Designing a minibinder for Anopheles odorant-binding protein 2

The target is odorant-binding protein 2 from Anopheles, with the sequence: MEQFRSECLRETGTTDDQIEQFNSPQSVQASHELRCYMYCMFRLHNVTRPNGELDLIDVYHAIPKQFNSIAMKVLAKCNKSTEPISDACERAYSHHRCWKETEPEHYHLF

The starting binder is: MSEKMKEIRAIAEFLEREIRKNAGNGGRFSAAFYFPFNMAMGLIFSLARDDPELRREARRIARRLRRLLRELSRRQ

All the complexes described here are computed models, and every binding outcome is a prediction drawn from them, not a measurement.

Trial 1. We begin with L69K, in the binder's third helix, where the leucine lies against the target's M1, E2 and F110. The mutation is predicted to be severely damaging, and the starting design remains the incumbent. The variant cannot be placed reliably on the target, so we have no new contacts to read. A lysine might seem a good partner for E2, but its charge probably suits the greasy M1 and F110 poorly.

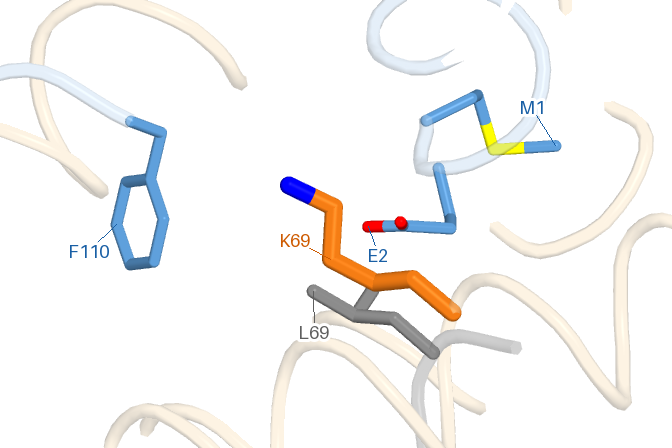
L69K beside the target's M1, E2 and F110, with the old side chain in gray, the new one in orange and target residues in blue. Here and below, any dashes link polar atoms that lie close in one sampled model; a bond that most other predictions lack is treated as absent in the text.

Trial 2. Next is M41H/L69I. The binder's M41, in the second helix, rests on the target's H108, while L69 meets M1, E2 and F110. This pair comes out far behind in the prediction, again without a trustworthy binding arrangement. Histidine is more polar than methionine, and isoleucine branches closer to the backbone than leucine. Either could spoil the fit, and we cannot separate them.

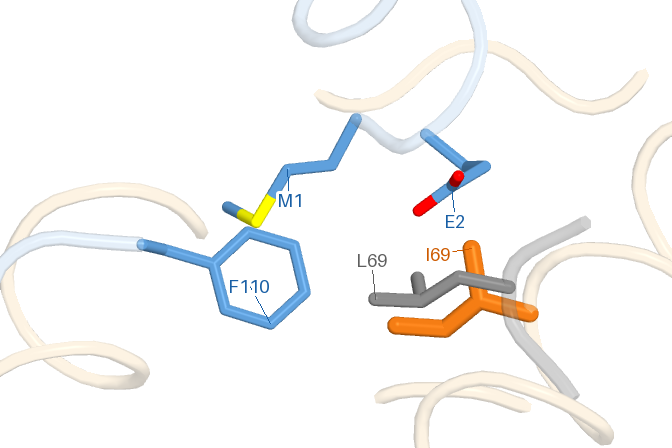
L69I with the target's M1, E2 and F110.

Trial 3. S30Y changes a binder loop serine that only grazes the target's H45. The modelled interface deteriorates sharply. The tyrosine also just brushes H45, and although the binder's F35 and P36 pick up the target's L54 and I63, the binder's N38 loses its hydrogen bond to the backbone of F110. Perhaps a bulky loop residue disturbs how the adjoining helix sits, but the local contacts do not explain so large an effect.

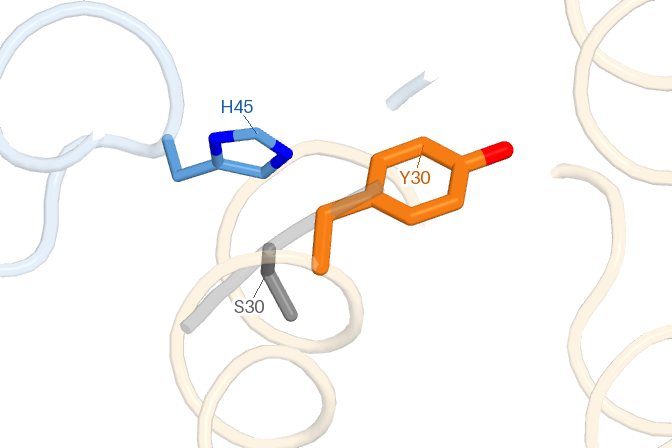
S30Y next to the target's H45.

Trial 4. F35E/F45H replaces two phenylalanines in the second helix. The binder's F35 sits among the target's F42, V47, V59, L75 and W99, and its F45 leans on H108. The change is predicted to impair binding greatly. The binder adopts a different pose, with E35 scarcely reaching the target's H61 and the new histidine finding no lasting partner. The cost of burying a carboxylate in that hydrophobic pocket is a likely cause, though F45H may contribute.

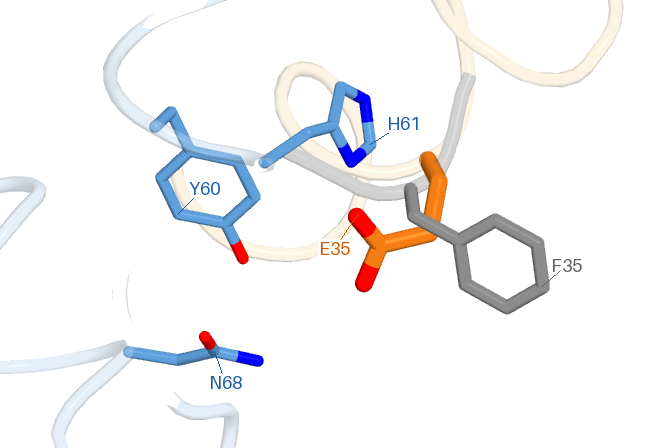
F35E with the target's Y60, H61 and N68, the old binder laid onto the new pose.

Trial 5. Now consider R66S, in the third helix. The arginine forms a salt bridge with the target's E2 and lies against F110, but it also comes close to the like charge of R5. The prediction puts the variant far behind, and yields no dependable pose. Serine offers neither the charge nor the reach of arginine, and that loss presumably outweighs any relief from repulsion by R5.

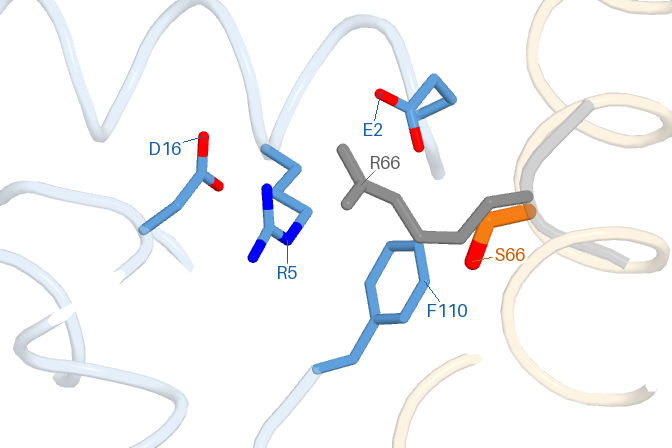
R66S with the target's E2, R5, D16 and F110, the variant laid onto the earlier design's pose.

Trial 6. A62Y enlarges a third-helix alanine that has no consistent contact with the target. It is predicted to be advantageous, and this design becomes the incumbent. The tyrosine hydrogen-bonds to the target's H108 and settles against both H108 and F110. Elsewhere, the binder's P36 and L43 gain I63 and H106, while F35 gives up L75. The likely benefit is that a long side chain with a polar tip spans a gap that alanine leaves open.

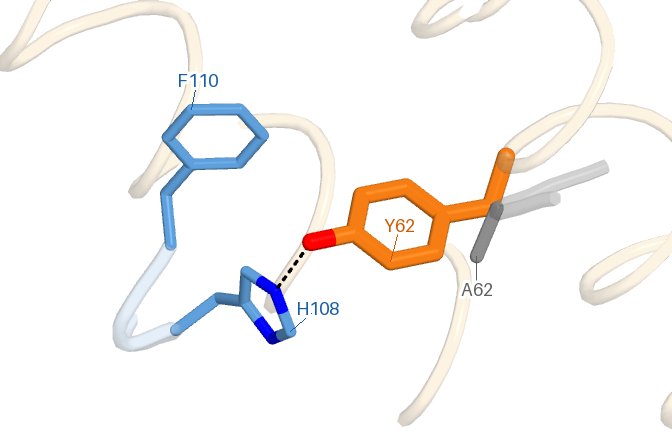
A62Y with the target's H108 and F110.

Trial 7. We move to the first helix for F14E. In the incumbent, this phenylalanine covers the target's P64, Q66 and F67. The variant comes out behind in the prediction. Glutamate makes a hydrogen bond to Q66 but abandons P64 and F67, and new contacts elsewhere, including the binder's L43 with F67, do not make up the difference. This patch appears to value nonpolar cover above an added polar bond.

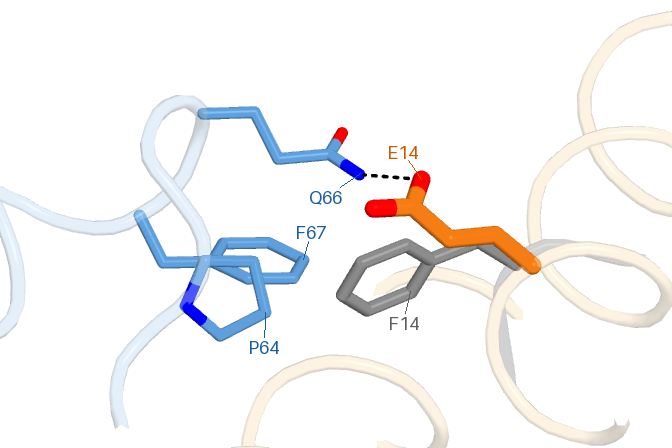
F14E with the target's P64, Q66 and F67.

Trial 8. G42Y puts a ring in place of a second-helix glycine that skims the target's E105, H106, Y107 and H108. The mutation is predicted to be highly damaging, and no convincing complex emerges. The helix probably passes so close to this target loop that there is no room for a tyrosine. Light contact need not mean spare space.

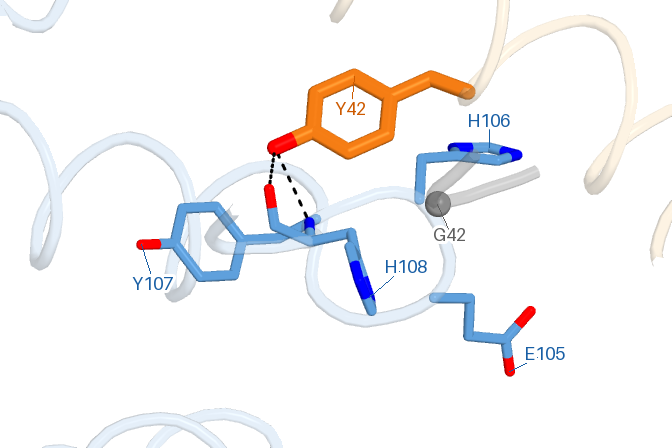
G42Y with the target's E105, H106, Y107 and H108.

Trial 9. With F37I, we alter a second-helix residue that touches the target's M1 and F110. Here the modelled interface deteriorates badly. Isoleucine keeps both partners, yet the binder's F29 loses M1, and the hydrogen bonds from N38 to the F110 backbone and from Y62 to H108 disappear. The phenyl ring's shape may hold the two ends of the target chain where neighboring binder residues can engage them.

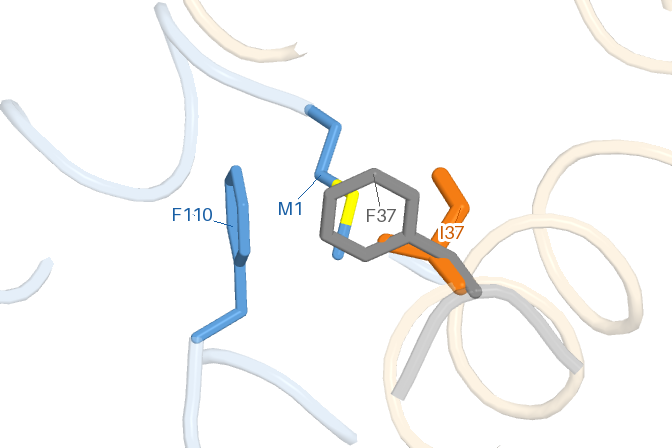
F37I with the target's M1 and F110.

Trial 10. L43R/L69M touches the second and third helices. The binder's L43 makes a backbone-to-backbone hydrogen bond with the target's E105 and rests against H106, while L69 at this stage contacts only M1. The pair is predicted to improve binding, and both mutations enter the incumbent. R43 keeps the leucine's interactions and adds a salt bridge to E105, and M69 reaches F110 as well as M1. A complementary charge and a flexible nonpolar chain are both plausible gains, but neither is tested alone.

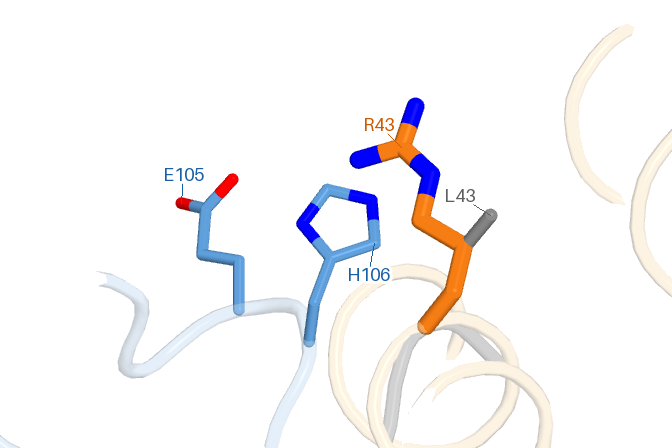
L43R with the target's E105 and H106.

Trial 11. Then comes F33L/R43I/Y62D/R66Q. In the second helix, F33 touches the target's M1 and R43 engages E105 and H106. In the third, Y62 meets H108 and F110, and R66 meets E2 and F110. The combination falls far behind in the prediction. The pose shifts, taking L33 to the target's V59 and I43 to F67, while D62 and Q66 hydrogen-bond to the backbone at the target's N terminus. Both arginines' salt bridges are gone, and D62 sits near the like-charged E2. Poorer charge matching is a reasonable explanation, though no single mutation can be blamed.

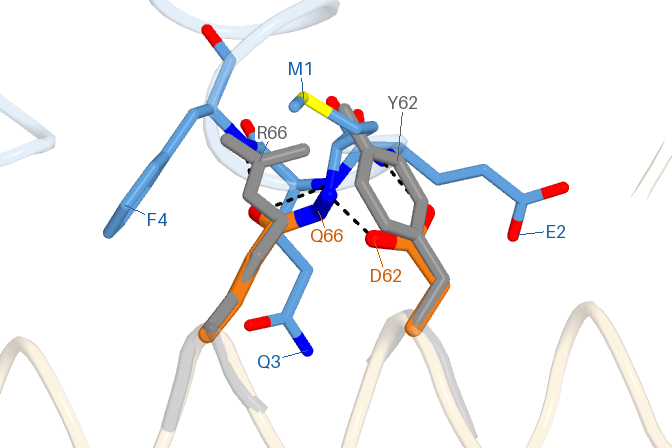
R66Q and Y62D with the target's M1, E2, Q3 and F4, the old binder laid onto the new pose.

Trial 12. I11L/G24R/R28L/F29N changes the first helix and the loop after it. I11 lightly brushes the target's Q66 and F67, G24 and R28 have no regular partners, and F29 lies on M1. The modelled interface improves, and all four mutations are carried forward. L11 and R24 engage the target no more than their predecessors. In the loop, however, L28 makes a backbone-to-backbone hydrogen bond with M1, and N29 bonds to the M1 backbone and touches F4, while the binder's Y34 loses F110. A better grip on the target's N terminus may explain the gain, but the credit belongs to the set.

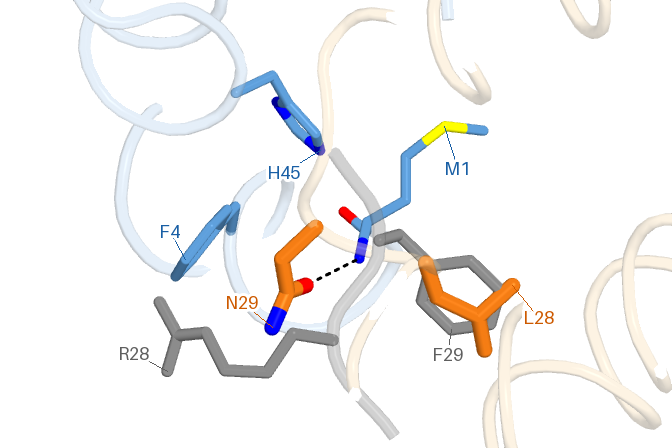
F29N and R28L with the target's M1, F4 and H45.

Trial 13. In F33A/R66F, the second helix gives up a ring that contacts the target's M1, and the third gives up the arginine that pairs with E2 and touches F110. The prediction is that binding suffers greatly. A33 hardly reaches M1, and F66 lies against E2, R5 and F110 without a salt bridge. The binder's N29 also loses its bond to M1. Together with trial 5, this suggests that position 66 needs its charge, although F33A may share responsibility.

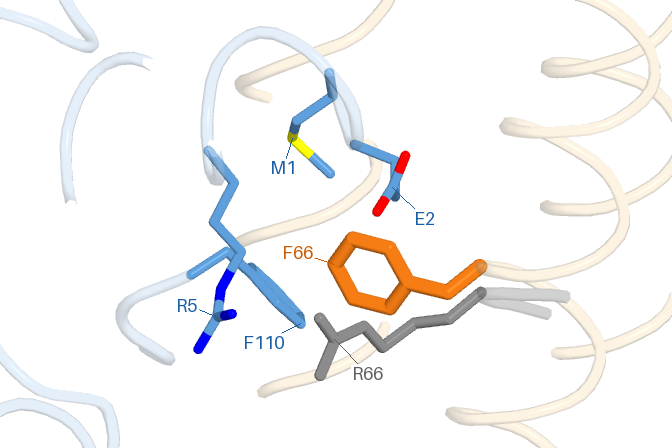
R66F with the target's M1, E2, R5 and F110.

Trial 14. A40I adds bulk to a second-helix alanine resting on the target's F67. It is predicted to be tolerated, finishing about level with the incumbent, which we keep. Isoleucine still meets F67, and the binder's M39 gains I70 and H106, but F14 loses its own contact with F67. The larger side chain seems to redistribute nonpolar contact without a net benefit.

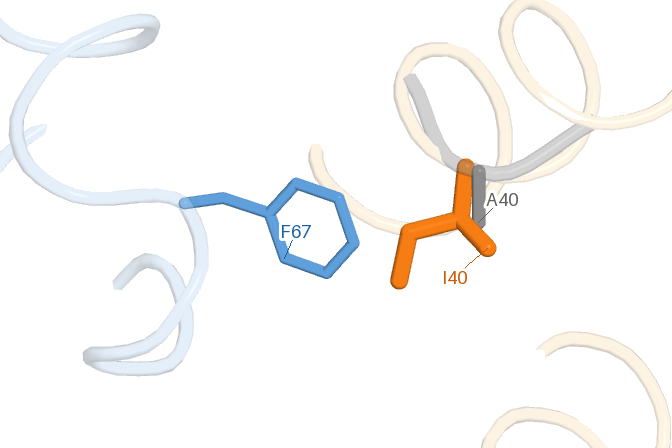
A40I with the target's F67.

Trial 15. F14M/S30F/F35I/R43G spans the first helix, the loop and the second helix. F14 covers the target's P64 and F67, S30 grazes H45, F35 nestles among F42, L56, V59 and W99, and R43 pairs with E105 and touches H106. These mutations are predicted to be very damaging together. M14 keeps only P64, F30 still just skims H45, and I35 trades F42 and L56 for V47 and L54. G43 retains only the backbone bond to E105. Lost aromatic packing, the missing salt bridge and, as in trial 3, a ring at position 30 could each contribute.

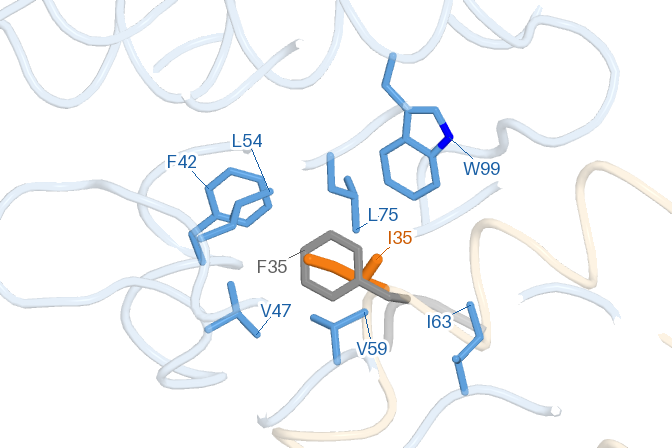
F35I with the target's F42, V47, L54, V59, I63, L75 and W99.

Trial 16. Y62K revisits the third-helix tyrosine that hydrogen-bonds to the target's H108 and lies against H108 and F110. The prediction is essentially unchanged, so the incumbent keeps its tyrosine. Lysine preserves both the bond and the packing with H108, but not the contact with F110. We can infer that reaching H108 with a polar tip matters more here than having a ring.

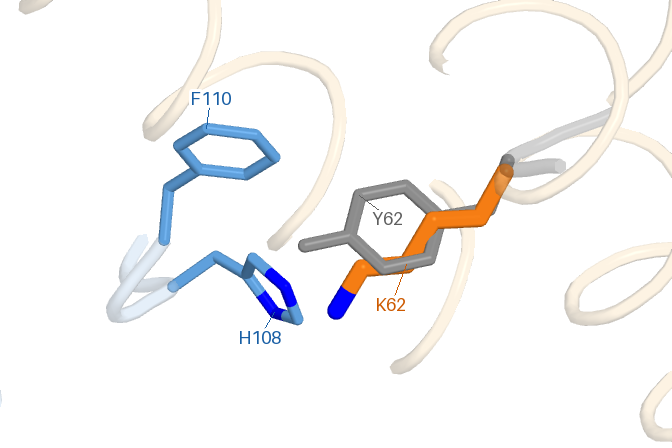
Y62K with the target's H108 and F110.

Trial 17. A12G/Y34A shortens a first-helix alanine with no stable target contact and a second-helix tyrosine that touches the target's M1, M41, F42 and H45. The pair comes out about even in the prediction and is not adopted. G12 stays clear of the target, A34 keeps only M1, and the binder's A31 loses its backbone bond to H45. The contacts do not explain why this costs so little, and they warn us that a well-connected residue can be dispensable.

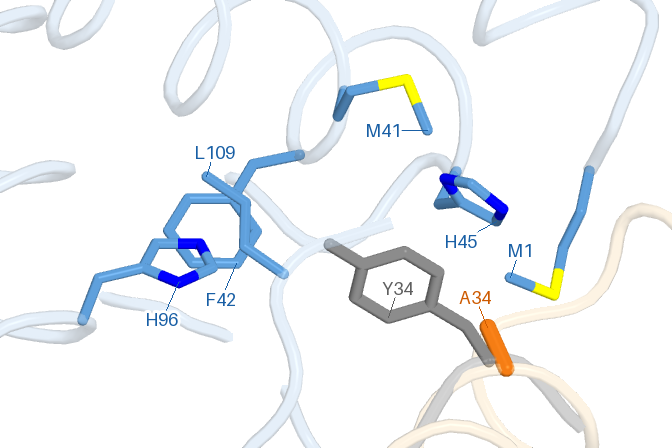
Y34A with the target's M1, M41, F42, H45, H96 and L109.

Trial 18. F37W places a larger ring where the second-helix phenylalanine meets the target's M1 and F110. The mutation is predicted to impair binding, though less severely than F37I. Tryptophan keeps both partners and the binder's M69 gains E2, but A31 and F35 lose the target's V59 and L56. With smaller and larger replacements both behind, this site seems to select for the size and shape of phenylalanine.

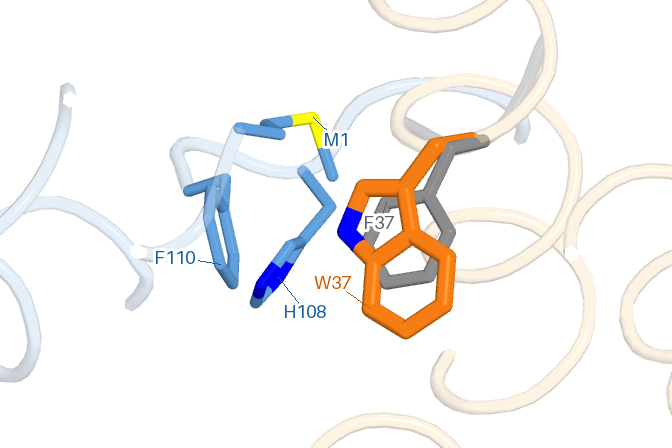
F37W with the target's M1, H108 and F110.

The best design overall is therefore the incumbent from trial 12, carrying I11L/G24R/R28L/F29N/L43R/A62Y/L69M. It comes out far ahead of the starting binder in the prediction, and its interface is modelled with confidence.

Its sequence is: MSEKMKEIRALAEFLEREIRKNARNGGLNSAAFYFPFNMAMGRIFSLARDDPELRREARRIYRRLRRLMRELSRRQ

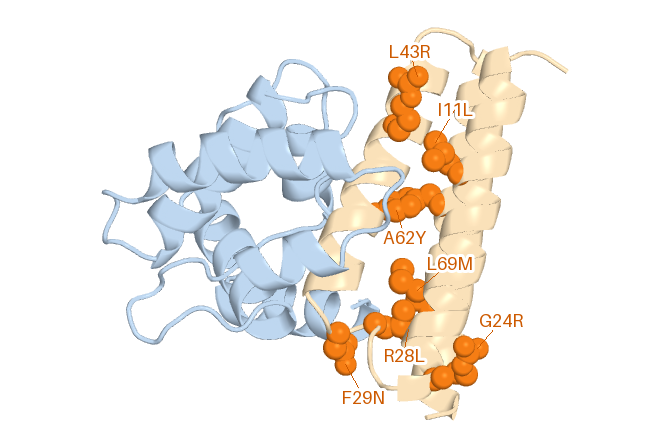
The whole final complex, with the target in pale blue, the binder in pale orange and the side chains that differ from the start as orange spheres.

So what does this target want from a binder? The predictions favor a largely nonpolar second helix, with phenylalanine at 35 in the pocket formed by the target's F42, L56, V59 and W99, and phenylalanine specifically at 37, against M1 and F110. The binder's F14 supplies nonpolar cover for P64 and F67. Its N38 and M39, never varied here, also sit centrally, with N38 bonding to the backbone of H108 and F110.

Around this core, the predictions favor arginine at binder position 66 for the target's E2, and a long hydrogen-bonding side chain at 62, tyrosine or lysine, for H108. They also favor, as parts of combined changes, arginine at 43 for E105, methionine at 69 for M1 and F110, and a loop whose residues 28 and 29 bond to the M1 backbone. Positions 34 and 40 appear more forgiving.

The changes to avoid, on these predictions, are charges on the nonpolar contacts at 14, 69 and probably 35, removal of the arginine at 66, and large rings at 30 or 42, where the small residues that the binder starts with fare much better.